# Side-chain swaps in a minibinder for a freshwater metagenome protein

How does a binder cover a surface that is partly greasy and partly charged? Nonpolar side chains gain from being hidden from water, while charged groups pay for burial unless they find a partner. The target here, an unannotated protein from a freshwater metagenome (possibly a single domain of it), carries both kinds along its strands and loops.

Target sequence: MARTFNLGKPPRRLVQLHLDGSVVSLPPHCTPVMYQDKQVGFIGSSALHHELGPIALAVIKRNIPEDALLLAGDIPAAQELKLS

The starting design, a helical minibinder of 94 residues: SKISPEKLKYYYKDFRIIMNIAEAGYPENAEVLRKVEAIFDEMYEKSKNGGVSKEEVEKYREKIIKVLDEKFPELKNVKLPLKDLFEDILEEIN

The two are predicted to dock like this:
């Protein structure tokens, strides 16, 4: 029997987040990313983008729905949409 | 009952990502972060000799948490993702 081909997909994926624009401060490196009260990832970096407002890059578990609304710590965060 | 180096490699990649972010975010804590890296590297190298058991992974986790606690509360945000990573590894072992 052929060895199972584990697709080798990493258990986590990189995602760009759009943060609530009313926040006072950006989440620091490694801030927990939360979904339904569970940590599903962490913030890699964040910045105030002059056109997009506050954004972050985060690493989250792959199985989190791509349209799920998240929290970067306490900050509401929406995933960058990928349209096909 | 044991995780192979082939499977542990995927979690090692996640570990490296976490540590690269931590080093960028907490450069003044580089010495502590290098100790954490050395412990995980030791676990990965040990896995090449027939894998590592759930009990061994738990001991490596405890060592890493202890080292991070040397810089409490500065590194608390690194501790949470590392704890989550270790939970994923432990679930892999069944």
């Amino acid at each position: 029997m052929a060895r199972t081909f584990n697709l080798g997909k990493p258990p986590r994926r990189l995602v760009q987040l759009h943060l609530d624009g009313s926040v006072v401060s950006l989440p620091p490196h490694c801030t927990p990313v939360m979904y339904q009260d569970k940590q599903v990832g962490f913030i890699g970096s964040s910045a105030l983008h002059h056109e997009l407002g506050p954004i972050a890059l985060a690493v989250i578990k792959r199985n989190i729905p791509e349209d799920a609304l998240l929290l970067a710590g306490d900050i509401p965060a929406a995933q960058e949409l990928k349209l096909s | 009952s044991k995780i192979s180096p082939e499977k542990l490699k995927y979690y090692y990649k996640d570990f490296r990502i976490i540590m690269n972010i931590a080093e960028a975010g907490y450069p003044e804590n580089a010495e502590v972060l290098r100790k954490v890296e050395a412990i995980f590297d030791e676990m990965y190298e040990k896995s090449k000799n027939g894998g590592v058991s759930k009990e061994e992974v738990e001991k490596y986790r405890e060592k890493i948490i202890k080292v991070l606690d040397e810089k409490f509360p500065e590194l608390k945000n690194v501790k949470l993702p590392l704890k989550d990573l270790f939970e994923d590894i432990l679930e892999e072992i069944n």

All structures and outcomes here come from computation, and none from experiment. Each mutant is made from and compared with the parent sequence, meaning the best design so far.

## D88A

Q: Does D88A make this design a weaker binder of the target?

A: Yes, it is predicted to be weaker. The swap removes a negative charge from binder helix 4. Neither the starting design nor the mutant can be placed reliably on the target, so no contact explains the loss. Asp88 stays.

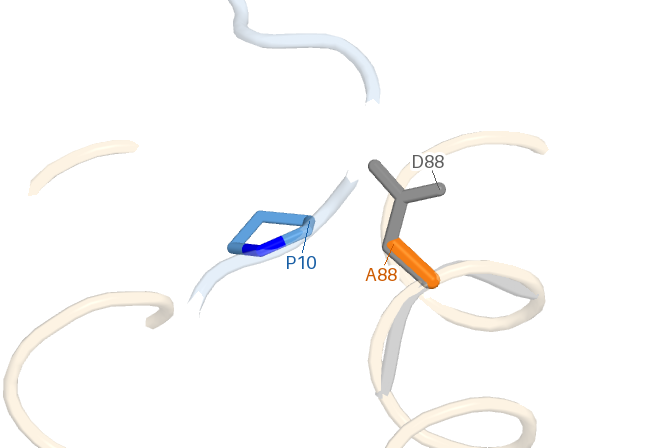
D88A near target Pro10, with the old binder laid onto the new pose; in close-ups the old side chain is gray, the new one orange and target residues blue. Each close-up shows one of several predicted models, with close polar atoms joined by dashes; the description keeps to bonds found in a majority of the models.

## Y10L

Q: Would the Y10L mutant bind less well than the parent sequence?

A: No, it is expected to bind about as well. Leucine replaces an aromatic ring and its hydroxyl in helix 1 with a smaller aliphatic group. The binding mode remains uncertain, and the parent sequence is unchanged.

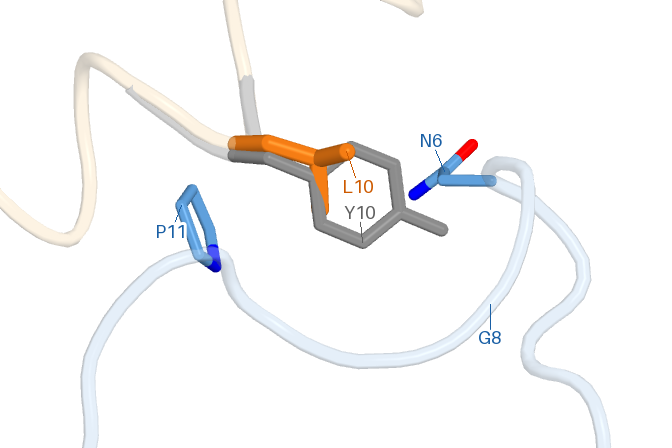
Y10L with target Asn6, Gly8 and Pro11.

## D14W and D84H

Q: Does the D14W, D84H mutant bind more tightly than the parent sequence?

A: No, it is modelled to bind less tightly. Acidic side chains in helices 1 and 4 give way to bulkier rings. With no dependable pose and two changes at once, neither swap can be blamed individually. Both are dropped.

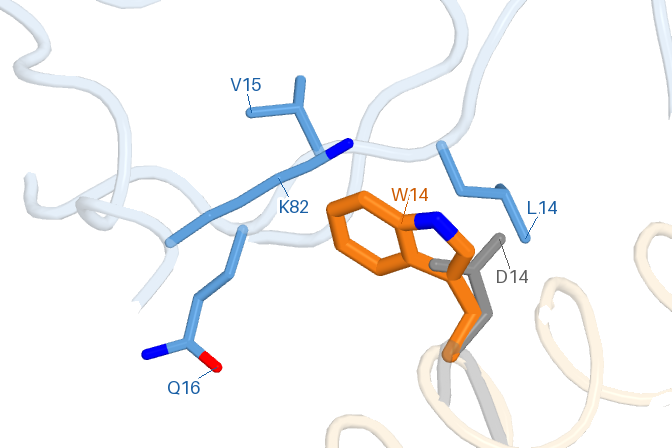
D14W with target Leu14, Val15, Gln16 and Lys82, the old binder overlaid on the new pose.

## N77F and L80Q

Q: Do N77F and L80Q enhance binding?

A: No, they reduce predicted binding. Helix 4 gains a hydrophobic side chain at one position and loses one a turn later. The binder's placement is too uncertain to supply a reason, and the pair is discarded.

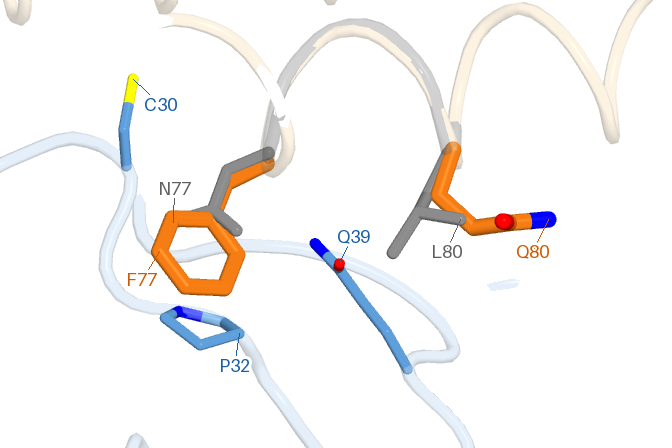
N77F and L80Q with target Cys30, Pro32 and Gln39, the old binder overlaid on the new pose.

## V36A

Q: Which binds more tightly, the V36A mutant or the parent sequence?

A: The parent sequence is predicted to, and it stays. Trimming valine in helix 2 might alter the binder's own packing, but there are no trustworthy contacts to interpret.

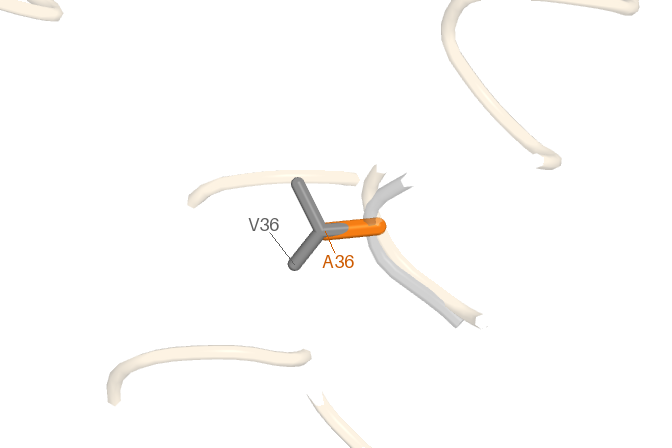
V36A, the old binder overlaid on the new pose, with no target residue close enough to draw.

## D14A and D84E

Q: Do D14A and D84E impair binding?

A: Yes, computed binding is impaired. One swap deletes a carboxylate, and the other extends an acidic side chain by a methylene. No clear interface emerges to explain the result, and neither swap is kept.

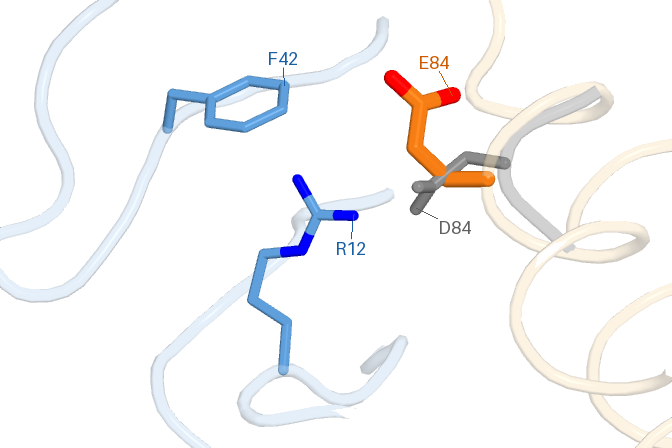
D84E with target Arg12 and Phe42, the old binder overlaid on the new pose.

## Y10Q, A22P, Y26Q and V78I

Q: Do Y10Q, A22P, Y26Q and V78I make a weaker binder?

A: Yes, weaker by prediction. Two aromatic rings are lost, helix 4 gains a methyl group, and proline enters helix 1. Proline lacks the backbone NH used in helical hydrogen bonds, which makes it a suspect, but its effect is not isolated and the pose is unresolved. All four are dropped.

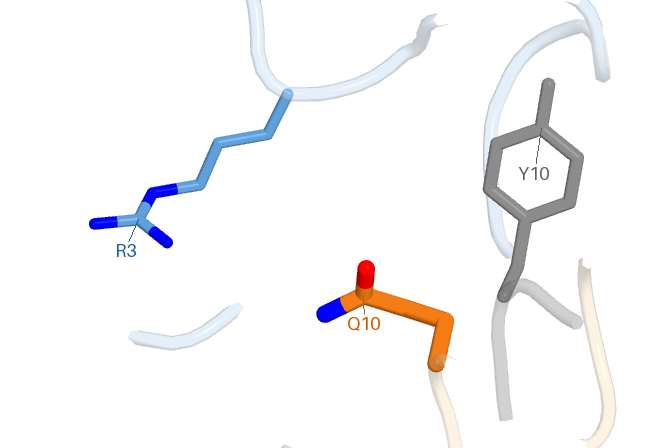
Y10Q with target Arg3, the old binder overlaid on the new pose.

## Y11F, Y26W, N77D and L85I

Q: Would the Y11F, Y26W, N77D, L85I mutant bind less well than the parent sequence?

A: Yes, it is expected to bind less well. Three swaps preserve aromatic or aliphatic character, while N77D adds a negative charge. Without a credible arrangement on the target the cause stays open, and the parent sequence stands.

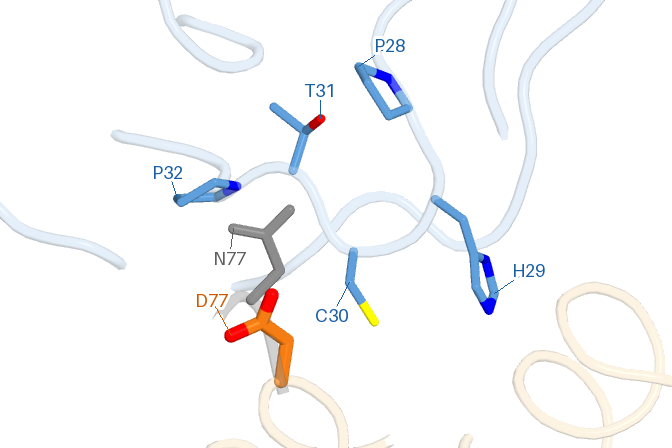
N77D beside the target stretch from Pro28 to Pro32.

## A24F

Q: Does the A24F mutant bind more tightly than the parent sequence?

A: No, its modelled binding is looser. A large ring late in helix 1 adds hydrophobic surface but brings no definite pose, so contacts offer no explanation. Ala24 stays.

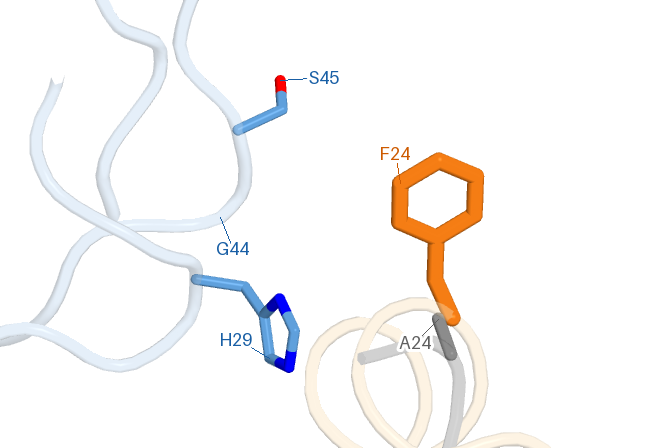
A24F with target His29, Gly44 and Ser45.

## D14S, A22R, A24F and L80F

Q: Do D14S, A22R, A24F and L80F enhance binding?

A: No, they reduce predicted binding. The binder becomes more aromatic and less negative, and still has no settled position. A24F was unfavorable alone and may contribute here. The set is discarded.

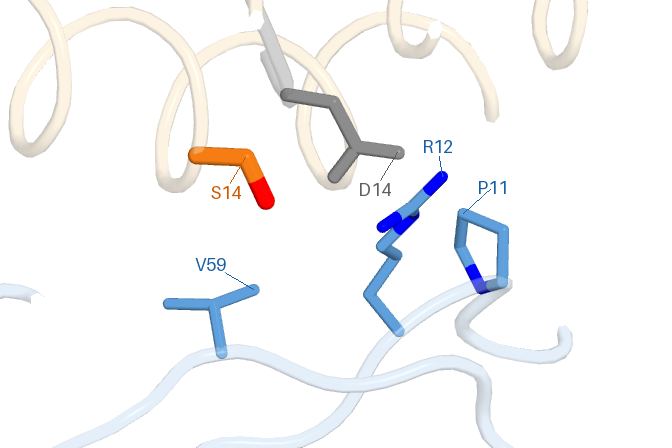
D14S with target Pro11, Arg12 and Val59.

## Y10L and P81A

Q: Which binds more tightly, the Y10L, P81A mutant or the parent sequence?

A: The mutant, by a large predicted margin. The binder now takes a well-defined position, with its Leu10 against target Gly8 and Pro11 and its Ala81 against target Phe42.

Since Y10L alone made little difference, P81A appears to be needed, whether acting alone or together with Leu10. Alanine restores a backbone NH and plausibly steadies helix 4, while offering a methyl group to the target's ring. This mutant becomes the parent sequence.

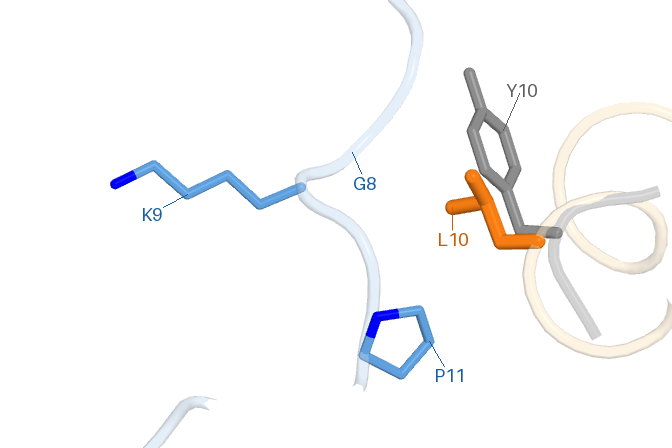
Y10L with target Gly8, Lys9 and Pro11.

## N49K

Q: Does N49K impair binding?

A: No, computed binding is left about as it was. This binder loop position makes no lasting target contact as asparagine or lysine. Elsewhere, binder Lys7 comes to rest against target Leu7, without evident benefit. The swap is not carried forward.

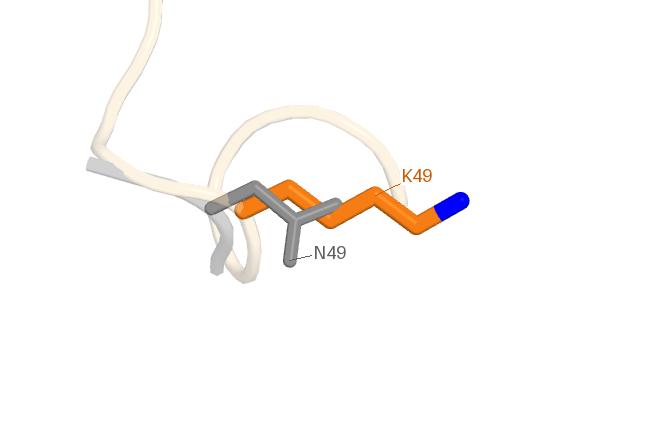
N49K, with no target residue close enough to draw.

## G25N

Q: Does G25N make this design a weaker binder?

A: Yes, it is predicted to be far weaker. Binder Gly25, at the end of helix 1, only grazes target His29, yet with asparagine the defined pose is lost. There may be no room for that side chain, or the helix end may need a backbone shape that glycine adopts more easily. Gly25 stays.

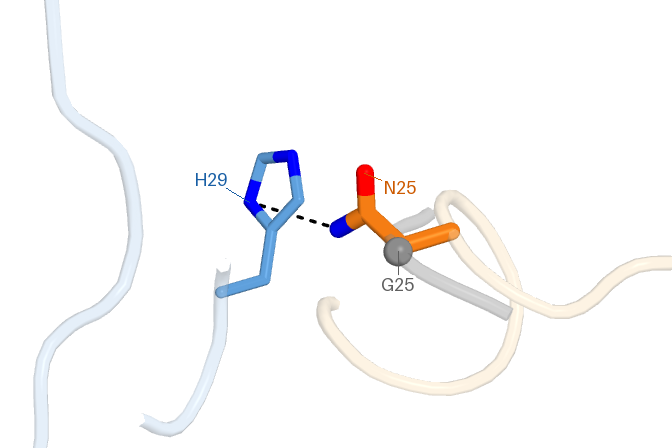
G25N with target His29.

## D84N

Q: Would the D84N mutant bind less well than the parent sequence?

A: No, it is expected to bind better. Binder Asp84 forms salt bridges with target Arg12 and Lys61 and lies against Gln39. Asn84 gives up the bridges, keeps the Gln39 contact and adds a hydrogen bond to that residue's backbone.

An amide can donate a hydrogen bond, which a carboxylate cannot. Binder Asp88 also pairs with target Arg12 and Lys61, so a second charge nearby may be worth less than the backbone bond. D84N joins the parent sequence.

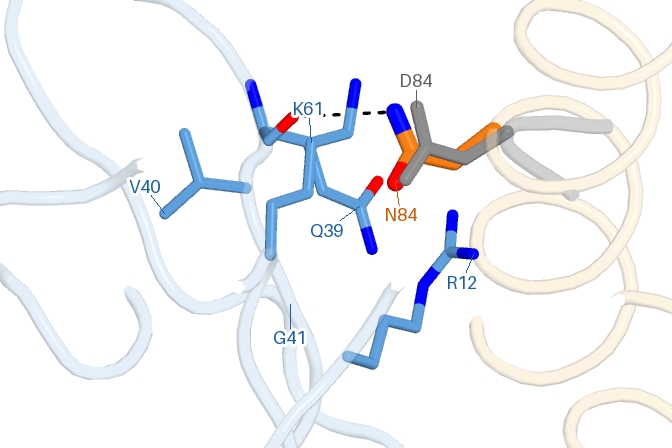
D84N with target Arg12, Gln39, Val40, Gly41 and Lys61.

## L80I, A81P, N84D and D88N

Q: Does the L80I, A81P, N84D, D88N mutant bind more tightly than the parent sequence?

A: No, it is modelled to bind far less tightly. In the parent sequence, Leu80 brushes target Pro32 and Gln39, Ala81 meets target Phe42, Asn84 bonds to the target backbone, and Asp88 pairs with target Arg12 and Lys61. The mutant has no reliable pose.

These swaps restore the proline in helix 4, undo the favorable amide and neutralize a salt-bridging charge. Each could hurt, but their shares and that of L80I cannot be separated. None is kept.

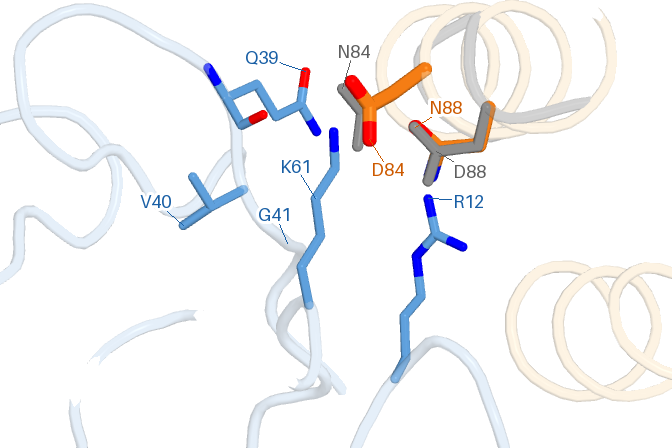
N84D and D88N with target Arg12, Gln39 and Lys61, the mutant overlaid on the earlier design's pose.

## K7I, I17M, I18L and V36A

Q: Do K7I, I17M, I18L and V36A enhance binding?

A: Yes, they enhance predicted binding. Binder Ile17 and Ile18 both lean on target Phe42. After the swaps, Leu18 keeps that contact while Met17 reaches target Val59 instead, and binder Ile21 loses touch with target Cys30. Binder positions 7 and 36 have no persistent target contact before or after.

The longer, flexible methionine may spread the packing across more of the nonpolar patch, though no single swap can be credited. Even V36A, unfavorable alone in the starting design, has an unknown effect here. All four enter the parent sequence.

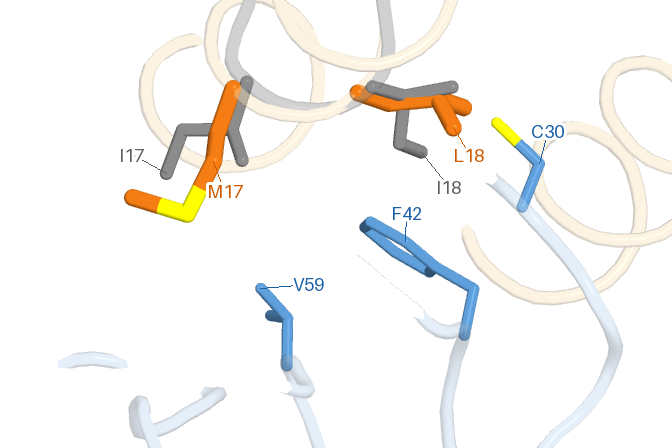
I18L and I17M with target Cys30, Phe42 and Val59.

## I21L

Q: Which binds more tightly, the I21L mutant or the parent sequence?

A: The parent sequence is predicted to. Binder Ile21 fits against target His29, Phe42 and Gly44, whereas Leu21 misses His29. The two side chains are isomers, which suggests that branching close to the backbone suits the shape of this spot. Ile21 stays.

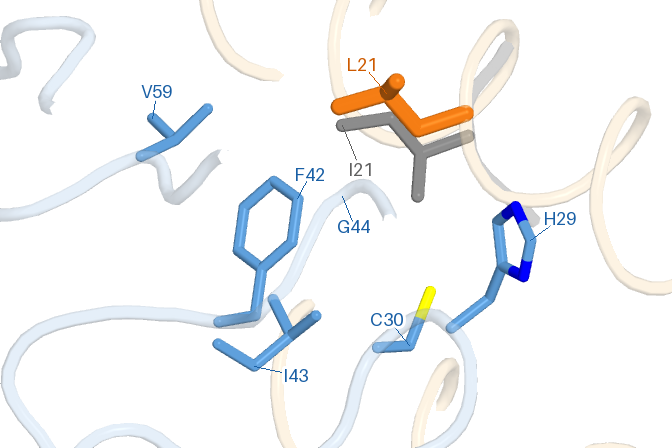
I21L with target His29, Cys30, Phe42, Ile43, Gly44 and Val59.

## The resulting design

The best design overall carries K7I, Y10L, I17M, I18L, V36A, P81A and D84N, and is predicted to bind far better than the starting design.

Final sequence: SKISPEILKLYYKDFRMLMNIAEAGYPENAEVLRKAEAIFDEMYEKSKNGGVSKEEVEKYREKIIKVLDEKFPELKNVKLALKNLFEDILEEIN

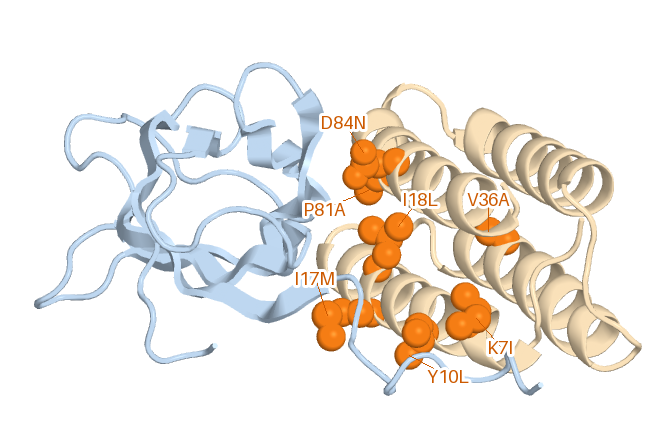
The whole final complex, with the target pale blue, the binder pale orange and side chains that differ from the start as orange spheres.

## What does this target want from a binder?

The predictions favor a closely fitted nonpolar cover for target Phe42, supplied by binder Leu18, Ile21 and the small Ala81, with Met17 extending to target Val59. Farther along helix 1, binder Leu10 and Tyr11 lay hydrophobic surface against target Pro11, and Glu6 touches target Phe5. Binder Tyr26 rests on target His29 and hydrogen-bonds to its backbone, while Asn77 and Val78 meet target Cys30. Several of these roles rest on the modelled structure alone, without an isolating swap.

On the polar side, the favored design places acidic residues opposite basic ones: binder Asp14 with target Arg12, and binder Asp88 with target Arg12 and Lys61. At binder position 84, a neutral amide that bonds to the backbone of target Gln39 is preferred over another aspartate.

The predictions argue against proline at binder position 81, asparagine in place of Gly25, and leucine in place of Ile21. They suggest that this site rewards a suitable backbone and the particular shape of each side chain, and that adding bulk or salt bridges is not enough.